Nanobody variants against cytochrome c: predicted effects of sequence changes

The target is cytochrome c from Alcaligenaceae.

Target sequence: MKFAFAFAGLSLLVSSAAWANDAQLQRGKELFVSKAVPACAVCHTLKDAGSQGAIGPNLDELKPSADRIMKVLKDGMGAMPSFANSLSQEDMEAVTAYVVKSTGQ

Starting binder, a nanobody numbered sequentially along its chain: QVQLVETGGGLVQAGGSLRLSCATSGFSFRIIWGGWYRQAPGKERELVASINNDGGTFYADSVKGRFTISRDNAKNTISLEMNSLKPDDTAVYYCNIISRGPVAQNNWGQGTQVTVSS

Backbone model:
């Protein structure tokens, strides 16, 4: 009779995936709708936010990648100013996560 | 350097009115968008009202029906008429203007205190 109980020690290395959590998404939505300066909602259409801004692109149609959103938030582009002086890195990430999730990416 | 000057803040009793004004000092620029933000003690800054260059407006739910934003293109000013003021409206109010350039420029004022006593 051979009983081999190999309890391998479970190494709980939880990879921190760059996935949004509920708090980050809530923060991103708050920034999008009202707390960013300017608020994203006044220039952009995004259905989840209930926004109908038309100065900038409709985000439901554009479906921008996370890297693209971060770059534009940091640098600005055309009519969109840079947010580097008004949003922290963490807040730019929160807005980015919210837009990516809300556009089905 | 672009400088914005807010005026019209002060102390007022609940139910009262104030009119905030934001003007540019000694320069002219094309406004893409203008708005008023507020920051209450211990809170984050939040958008209160905005107006774009074609006259479209936005209001936060907490101020709809009480506040009116307007724009005087001849004077290049943006104003916020605040009626039926509540203690919860107590905050520093900031003017924010996005102006045209090769990349749009984000311009801010120093803020004006609004205090609503009960």
């Amino acid at each position: 009779m051979k009983f081999a109980f190999a309890f391998a020690g479970l190494s709980l290395l939880v990879s921190s995936a760059a996935w949004a959590n509920d708090a980050q998404l809530q923060r991103g939505k708050e920034l999008f709708v009202s707390k960013a300066v300017p608020a994203c909602a006044v220039c952009h259409t995004l259905k989840d936010a209930g926004s109908q801004g038309a100065i900038g692109p409709n985000l439901d149609e554009l479906k921008p990648s996370a890297d693209r959103i971060m770059k534009v938030l940091k640098d600005g582009m055309g009519a969109m100013p840079s947010f580097a002086n008004s949003l922290s890195q963490e807040d730019m990430e929160a807005v980015t996560a919210y837009v990516v999730k809300s556009t089905g990416q | 350097q672009v400088q914005l000057v807010e005026t019209g803040g002060g102390l007022v009793q609940a139910g009262g009115s104030l009119r905030l004004s934001c003007a540019t000092s000694g320069f002219s620029f094309r406004i893409i968008w203008g708005g008023w933000y507020r920051q209450a003690p211990g809170k984050e800054r939040e958008l209160v009202a905005s107006i774009n260059n074609d006259g479209g407006t936005f209001y936060a739910d907490s101020v709809k029906g009480r506040f009116t934003i307007s724009r005087d293109n001849a004077k290049n000013t943006i104003s916020l008429e605040m009626n039926s003021l509540k203690p919860d409206d107590t905050a520093v109010y900031y003017c924010n203007i996005i102006s045209r350039g090769p990349v749009a420029q984000n311009n801010w004022g120093q803020g004006t205190q609004v205090t609503v006593s009960s």

All structures and all changes in binding described here are computed predictions, and none has been confirmed by measurement.

Mutant 1 carries two changes to the starting binder, S50R in CDR2 and P102D in CDR3. It is predicted to engage the target less strongly than the parent, here the starting binder, which therefore stays in place. Position 50 exchanges a small polar side chain for a long, positively charged one, and position 102 exchanges a rigid proline for a negatively charged aspartate. Neither the parent nor the mutant is placed reliably on the target by the model, so no contact can be assigned to either residue. The contacts do not explain the result, and the two changes cannot be separated.

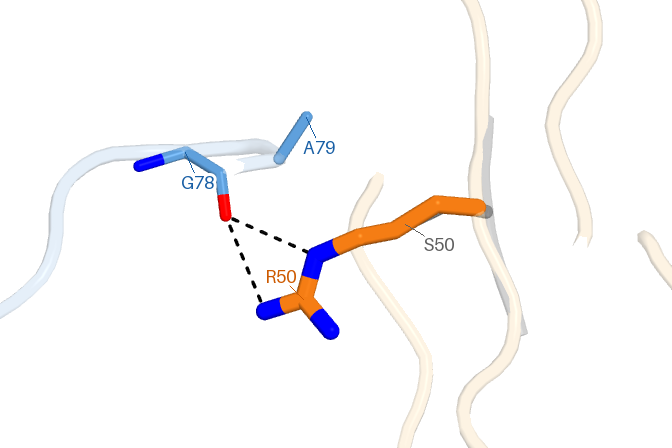
S50R with the old binder laid onto the new pose, near target residues G78 and A79; the old side chain is gray, the new one orange and the target's residues blue. Dashes in these pictures mark polar contacts in a single prediction; only those that persist from model to model count as bonds in the text.

Mutant 2 has a single change, W33A in CDR1. Compared with the parent, it is predicted to bind far tighter, and it becomes the new parent. Before the change, the binder has no dependable placement on the target. Afterwards it has one, with A33 lying only lightly against the target's V42. The new alanine makes little contact itself, so its benefit probably comes from what is removed: the large indole of tryptophan may have kept the rest of the binder from settling against the surface.

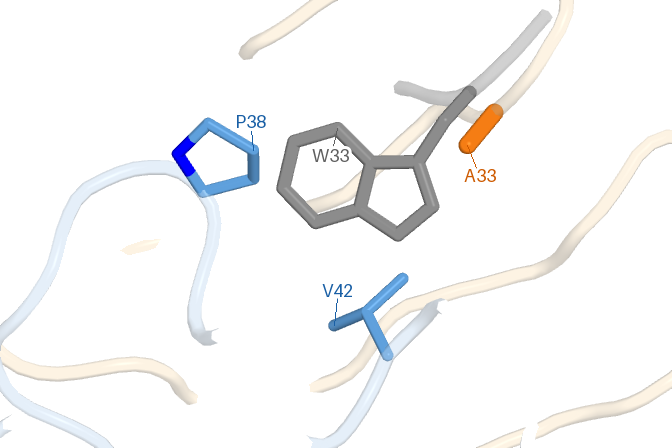
W33A near target residues P38 and V42.

Mutant 3 combines N52D in CDR2 with A104R in CDR3. The computed result is weaker binding to the target, and the parent is retained. In the parent, the N52 side chain hydrogen-bonds to the backbone of the target's V42 and rests on I55; D52 keeps only the contact with I55. A104 pairs backbone to backbone with G78 and touches A79 and P81. R104 instead reaches the G78 backbone through its side chain and touches G78 and P81. The loss of a neutral amide at position 52 may contribute, but the two changes are not resolved from each other.

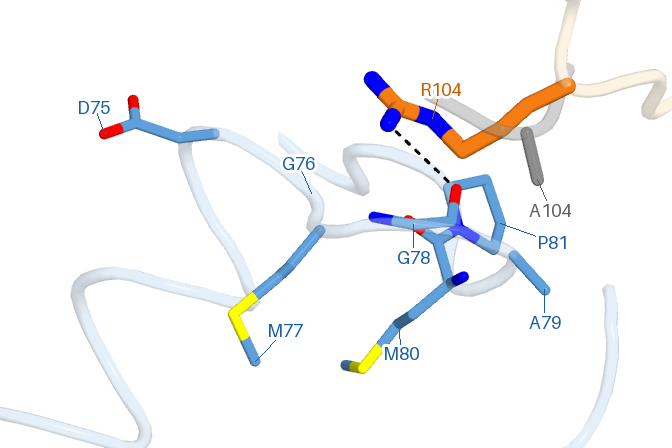
A104R near target residues D75, G76, M77, G78, A79, M80 and P81.

Mutant 4 has I32D in CDR1. It is predicted to engage the target about as strongly as the parent, which is kept. I32 contacts I55 and A79 of the target, whereas D32 contacts only I55. N52 also loses its contacts with V42 and I55, while F58 gains V33 and G50, and R100 gains I55. The gains may offset the losses, which would explain why a charged side chain is tolerated where a greasy one had been.

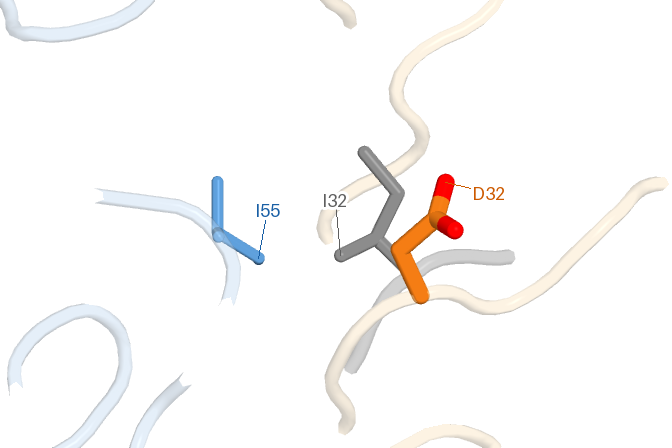
I32D with the old binder laid onto the new pose, near target residue I55.

Mutant 5 pairs F58G in CDR2 with V103F in CDR3. Relative to the parent, it is predicted to bind more weakly, so it is not carried forward. F58 packs against the target's A41, and glycine, having no side chain, makes no lasting contact there. V103 packs on G76, but the larger F103 holds no steady contact. N52 also loses its hydrogen bond to the V42 backbone, and A104 its contact with A79. Loss of the phenyl ring is a plausible contributor, though the pair does not show how much each change costs.

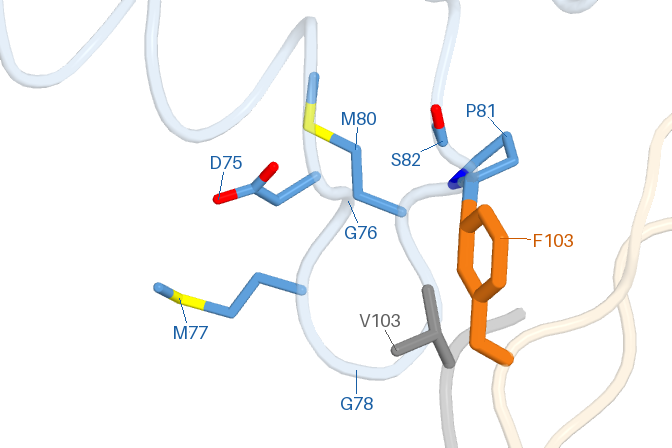
V103F near target residues D75, G76, M77, G78, M80, P81 and S82.

Mutant 6 carries D54E and F58I, both in CDR2. Its computed binding to the target is weaker, and the parent remains in place. E54 now packs on the target's I55, where D54 only grazed A54. I58 keeps the contact with A41 and adds V42, and I98 gains P81. Against this, three framework contacts disappear: the Y37 side chain's hydrogen bond to the A39 backbone, the salt bridge between the binder's E46 and the target's K35, and the backbone pairing of L47 with S34. The local packing is therefore kept while polar contacts elsewhere are lost, which may account for the result.

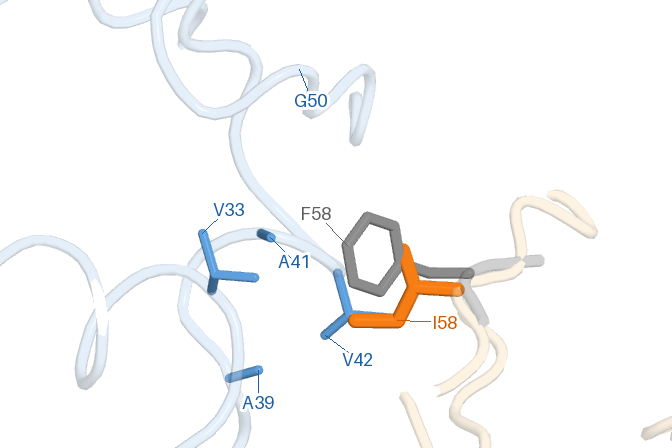
F58I near target residues V33, A39, A41, V42 and G50.

Mutant 7 joins S50L in CDR2 to V103R in CDR3. It is predicted to engage the target far less strongly than the parent, which is unchanged. In the parent, S50 packs on the target's V42 and V103 on G76. The mutant has no dependable placement, so the contacts of L50 and R103 cannot be described. Leucine is bulkier than serine and lacks its hydroxyl, and either difference could matter at position 50, but the effect of the arginine cannot be separated here.

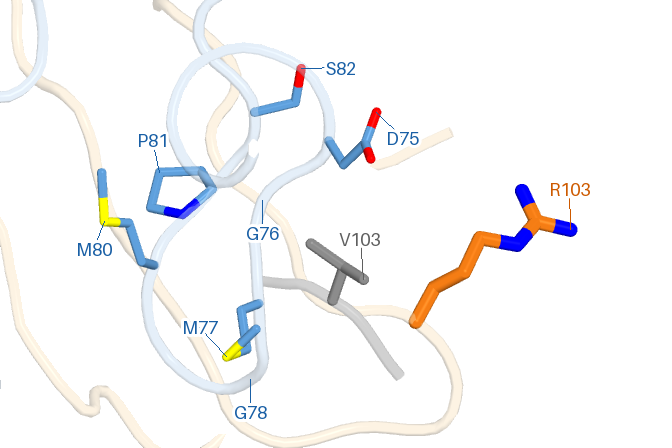
V103R laid onto the earlier design's pose, near target residues D75, G76, M77, G78, M80, P81 and S82.

Mutant 8 contains N53F in CDR2 and A104P in CDR3. Against the parent, it is predicted to bind more weakly, and it is set aside. N53 lies only at the margin of the target's I55, and F53 makes no steady contact. The larger loss is at 104, where alanine pairs backbone to backbone with G78 and touches A79 and P81, while proline keeps none of these. Proline's ring removes the backbone NH and restricts the chain, a likely reason for the lost pairing, although N53F may also contribute.

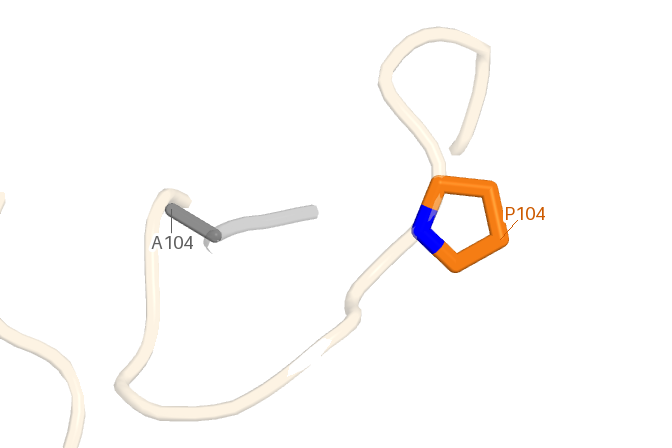
A104P with the old binder laid onto the new pose; no target residue is close enough to be drawn.

Mutant 9 has N96D at the start of CDR3. Weaker binding to the target is computed, and the parent stands. Neither side chain does much directly: N96 lies near the target's P38, and D96 lies equally loosely near V37. The differences are elsewhere, as I32 and A104 both lose A79 and N52 loses its hydrogen bond to the V42 backbone, while F58 gains G50. The added negative charge may disturb the loop indirectly, but the contacts do not show how.

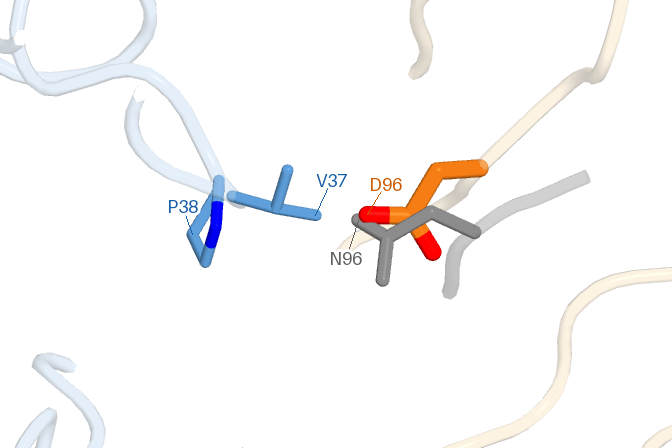
N96D near target residues V37 and P38.

Mutant 10 has D54E alone, in CDR2. It is predicted to engage the target less strongly than the parent, which is kept. Aspartate and glutamate carry the same charge, and both merely brush the target's A54. The one recorded loss is at the neighboring N52, whose side chain no longer hydrogen-bonds to the V42 backbone. The extra length of glutamate may shift this loop slightly. Since D54E is unfavorable by itself, it may also account for part of the result for mutant 6.

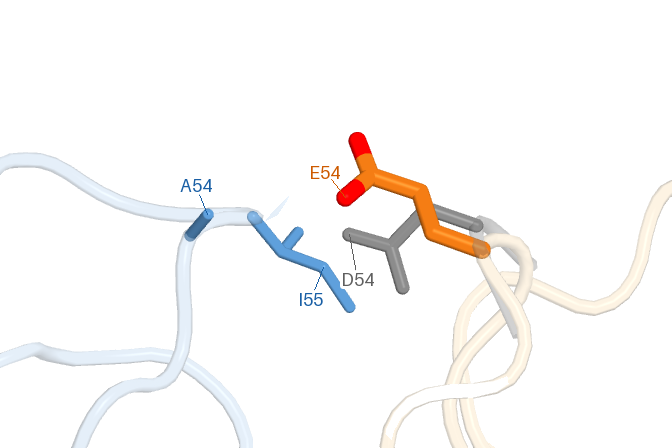
D54E near target residues A54 and I55.

Mutant 11 combines A33L in CDR1 with F58W in CDR2. Compared with the parent, it is predicted to bind more weakly, and it is not adopted. L33 packs more firmly on the target's V42 than A33 does, but W58 loses the contact that F58 makes with A41. L47 also loses V42, N52 loses its hydrogen bond to the V42 backbone, and the binder's E44 comes near the target's E30, a like charge. N96 and I98 gain contacts with V37 and P81. Extra bulk at both positions may disturb the surrounding fit, with the shares of the two changes unresolved.

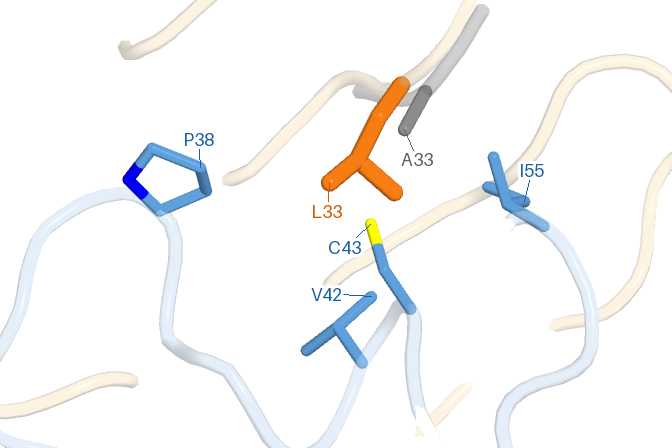
A33L near target residues P38, V42, C43 and I55.

Mutant 12 has N106D, late in CDR3. The prediction is weaker binding to the target, so the parent continues. The N106 side chain hydrogen-bonds to the backbone of the target's V37, and D106 makes no steady contact. I32 and A104 also lose A79, and N52 loses its bond to the V42 backbone, although F58 gains V33. The two side chains are similar in size, so the likely cause is the exchange of a neutral amide for a negative charge.

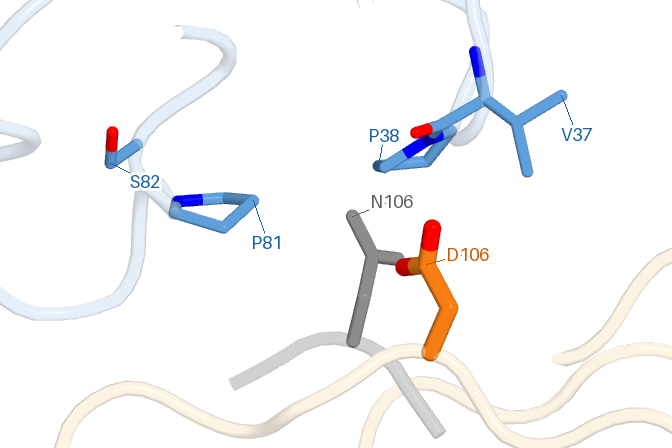
N106D near target residues V37, P38, P81 and S82.

Mutant 13 carries G56R in CDR2 and V103R in CDR3. It is predicted to engage the target more strongly than the parent, and both changes are carried forward. R56 only skims the target's Q52 and A54, where G56 made no steady contact. V103 packs on G76, but R103 shows no steady contact in this model. F58 gains V33 and I32 loses A79. These contacts do not explain the improvement, and credit cannot be divided between the two arginines.

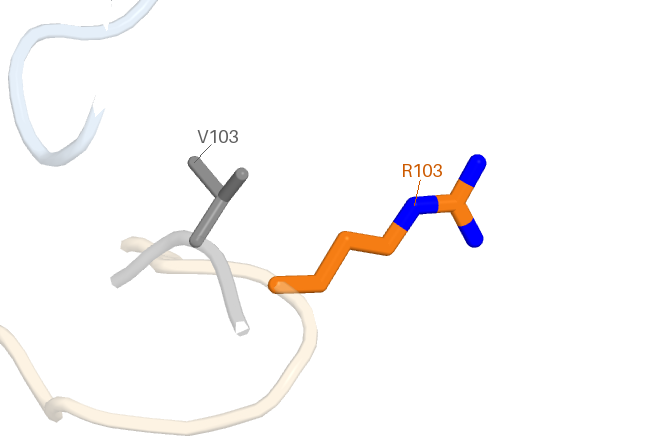
V103R with the old binder laid onto the new pose; no target residue is close enough to be drawn.

Mutant 14 has A104I in CDR3. It and the parent are predicted to bind about equally well, and the parent is kept. A104 has no steady contact in this parent, whereas I104 pairs backbone to backbone with the target's A79 and packs on it. R103 gains packing on G76 and a side-chain hydrogen bond to the M80 backbone. In exchange, N52 loses I55 and I98 loses P38. The gains and losses may roughly cancel.

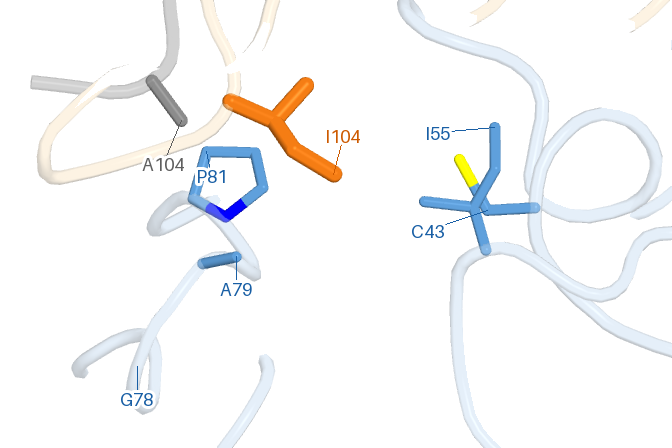
A104I near target residues C43, I55, G78, A79 and P81.

Mutant 15 has N106Q in CDR3. Tighter binding to the target is computed, and the change is carried forward. N106 makes no steady contact in this parent, while Q106 packs on the target's P38. R103 now also packs on G76 and hydrogen-bonds to G78 through both its backbone and its side chain. Glutamine keeps the neutral amide of asparagine on a longer side chain, and this extra reach probably allows the contact with P38.

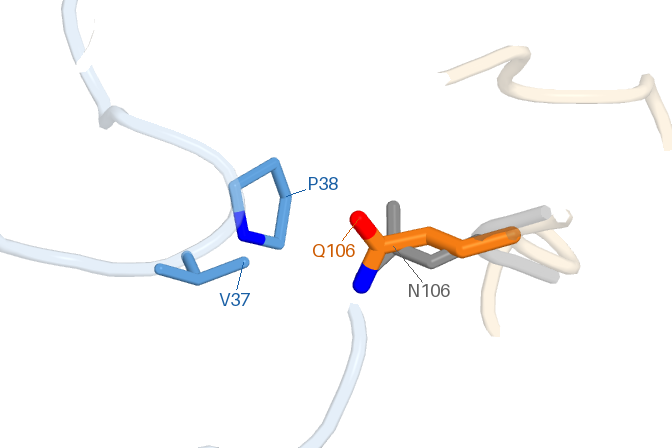
N106Q near target residues V37 and P38.

Mutant 16 tests A104I again, now in the parent containing Q106. It is predicted to engage the target about as strongly as the parent, which does not change. Both residues pair backbone to backbone with the target's A79 and pack on it, and I104 adds P81. R103 gains a hydrogen bond to the M80 backbone but loses its backbone pairing with G78 and its packing on P81. The extra hydrophobic contact may simply replace what the arginine gives up.

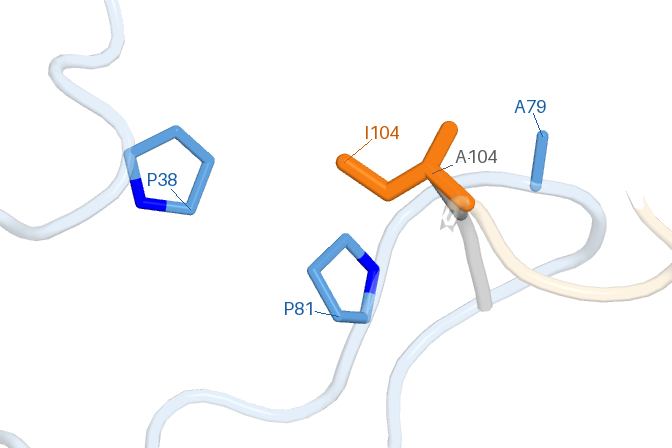
A104I in the Q106 background, near target residues P38, A79 and P81.

Mutant 17 has Q106F in CDR3. Versus the parent, it is predicted to bind more weakly, and Q106 is retained. F106 keeps the contact with the target's P38 and adds P81, so local packing increases. However, R103 loses its packing on G76 and both of its hydrogen bonds to G78. The bulky, nonpolar ring may displace the neighboring arginine, at a cost greater than the added packing returns.

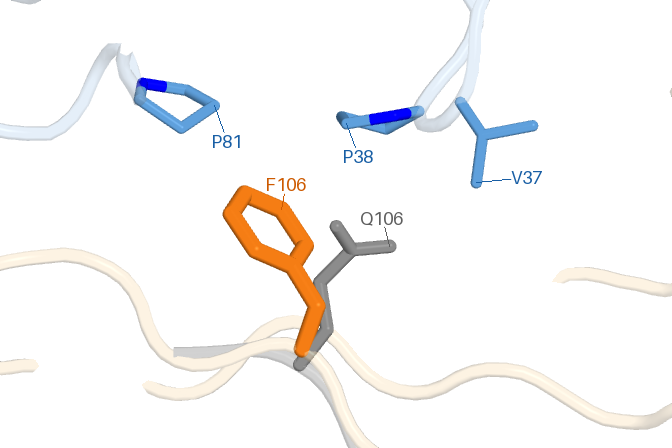
Q106F near target residues V37, P38 and P81.

Mutant 18 has S50A in CDR2. The computed outcome is much weaker binding to the target, and the parent is kept. Both S50 and A50 pack on the target's V42, so that contact survives. F58 loses G50, and R103 loses G76 and its backbone pairing with G78, while A104 gains P81 and Q106 gains a hydrogen bond to the V37 backbone. The change removes little more than a hydroxyl, which suggests that this polar group matters, but the contacts do not explain so large an effect.

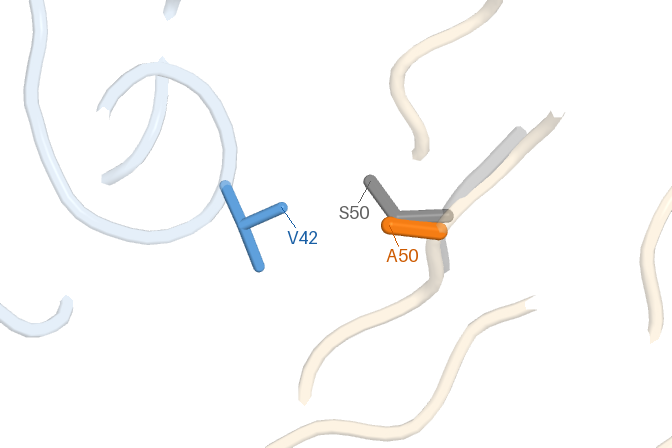
S50A near target residue V42.

Mutant 19 has F58W in CDR2. It is predicted to engage the target far less strongly than the parent, which again stands. F58 packs on V33, A41, G50 and S51 of the target, whereas W58 keeps only V33. S50 also loses V42, and N52 loses both its hydrogen bond to the V42 backbone and its packing on I55. Both side chains are aromatic, so the larger size of tryptophan is the probable problem.

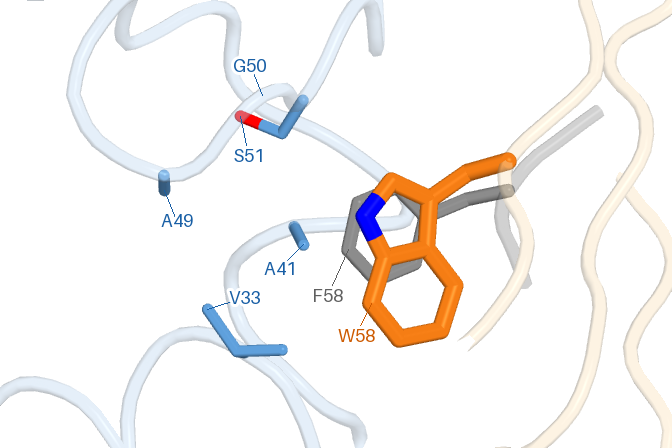
F58W near target residues V33, A41, A49, G50 and S51.

The overall best design is the parent from mutant 15, which differs from the starting binder by W33A, G56R, V103R and N106Q. It is predicted to bind far more tightly than the starting binder.

Final binder: QVQLVETGGGLVQAGGSLRLSCATSGFSFRIIAGGWYRQAPGKERELVASINNDGRTFYADSVKGRFTISRDNAKNTISLEMNSLKPDDTAVYYCNIISRGPRAQQNWGQGTQVTVSS

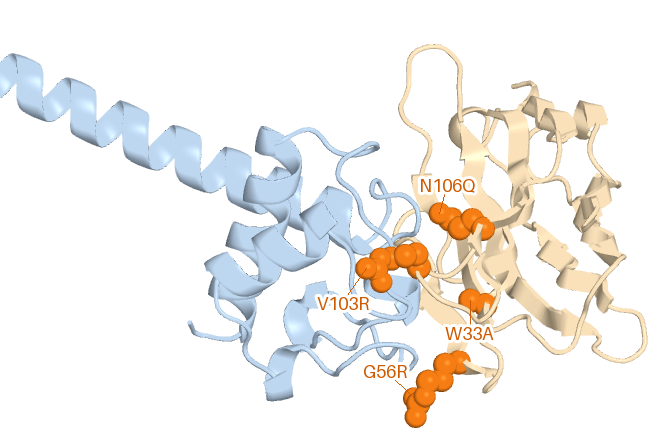
The whole final complex, with the target pale blue, the binder pale orange and the side chains that differ from the starting binder shown as orange spheres.

The predictions favor a binder that fits closely over the target's small hydrophobic patch (V33, A41, V42 and I55) while also reaching the exposed backbone of its 75 to 81 loop. In CDR2, position 58 favors phenylalanine: tryptophan alone is much worse, and glycine and isoleucine appear only in weaker pairs. Position 50 favors serine, since alanine alone is much worse, and arginine and leucine also fare poorly, though in combinations. N52 is worth keeping for its contacts with V42 and I55, and D54 is favored over glutamate.

In CDR1, position 33 favors a small residue. Tryptophan is far worse than alanine, and leucine fails only alongside F58W, so its own effect is uncertain. Position 32 tolerates aspartate.

In CDR3, position 106 favors a long, neutral amide, with glutamine ahead of asparagine and both aspartate and phenylalanine unfavorable in their respective parents. R103 makes many contacts with the 75 to 81 loop in the final model, but its benefit was never isolated from that of G56R. Position 104 accepts alanine or isoleucine, while arginine and proline appear only in weaker pairs. N96 is favored over aspartate. In the framework, E44 and E46 suit the target's positive R27 and K35. The main things to avoid are excess bulk at positions 33 and 58, loss of the serine at 50, and added negative charge at 96 or 106.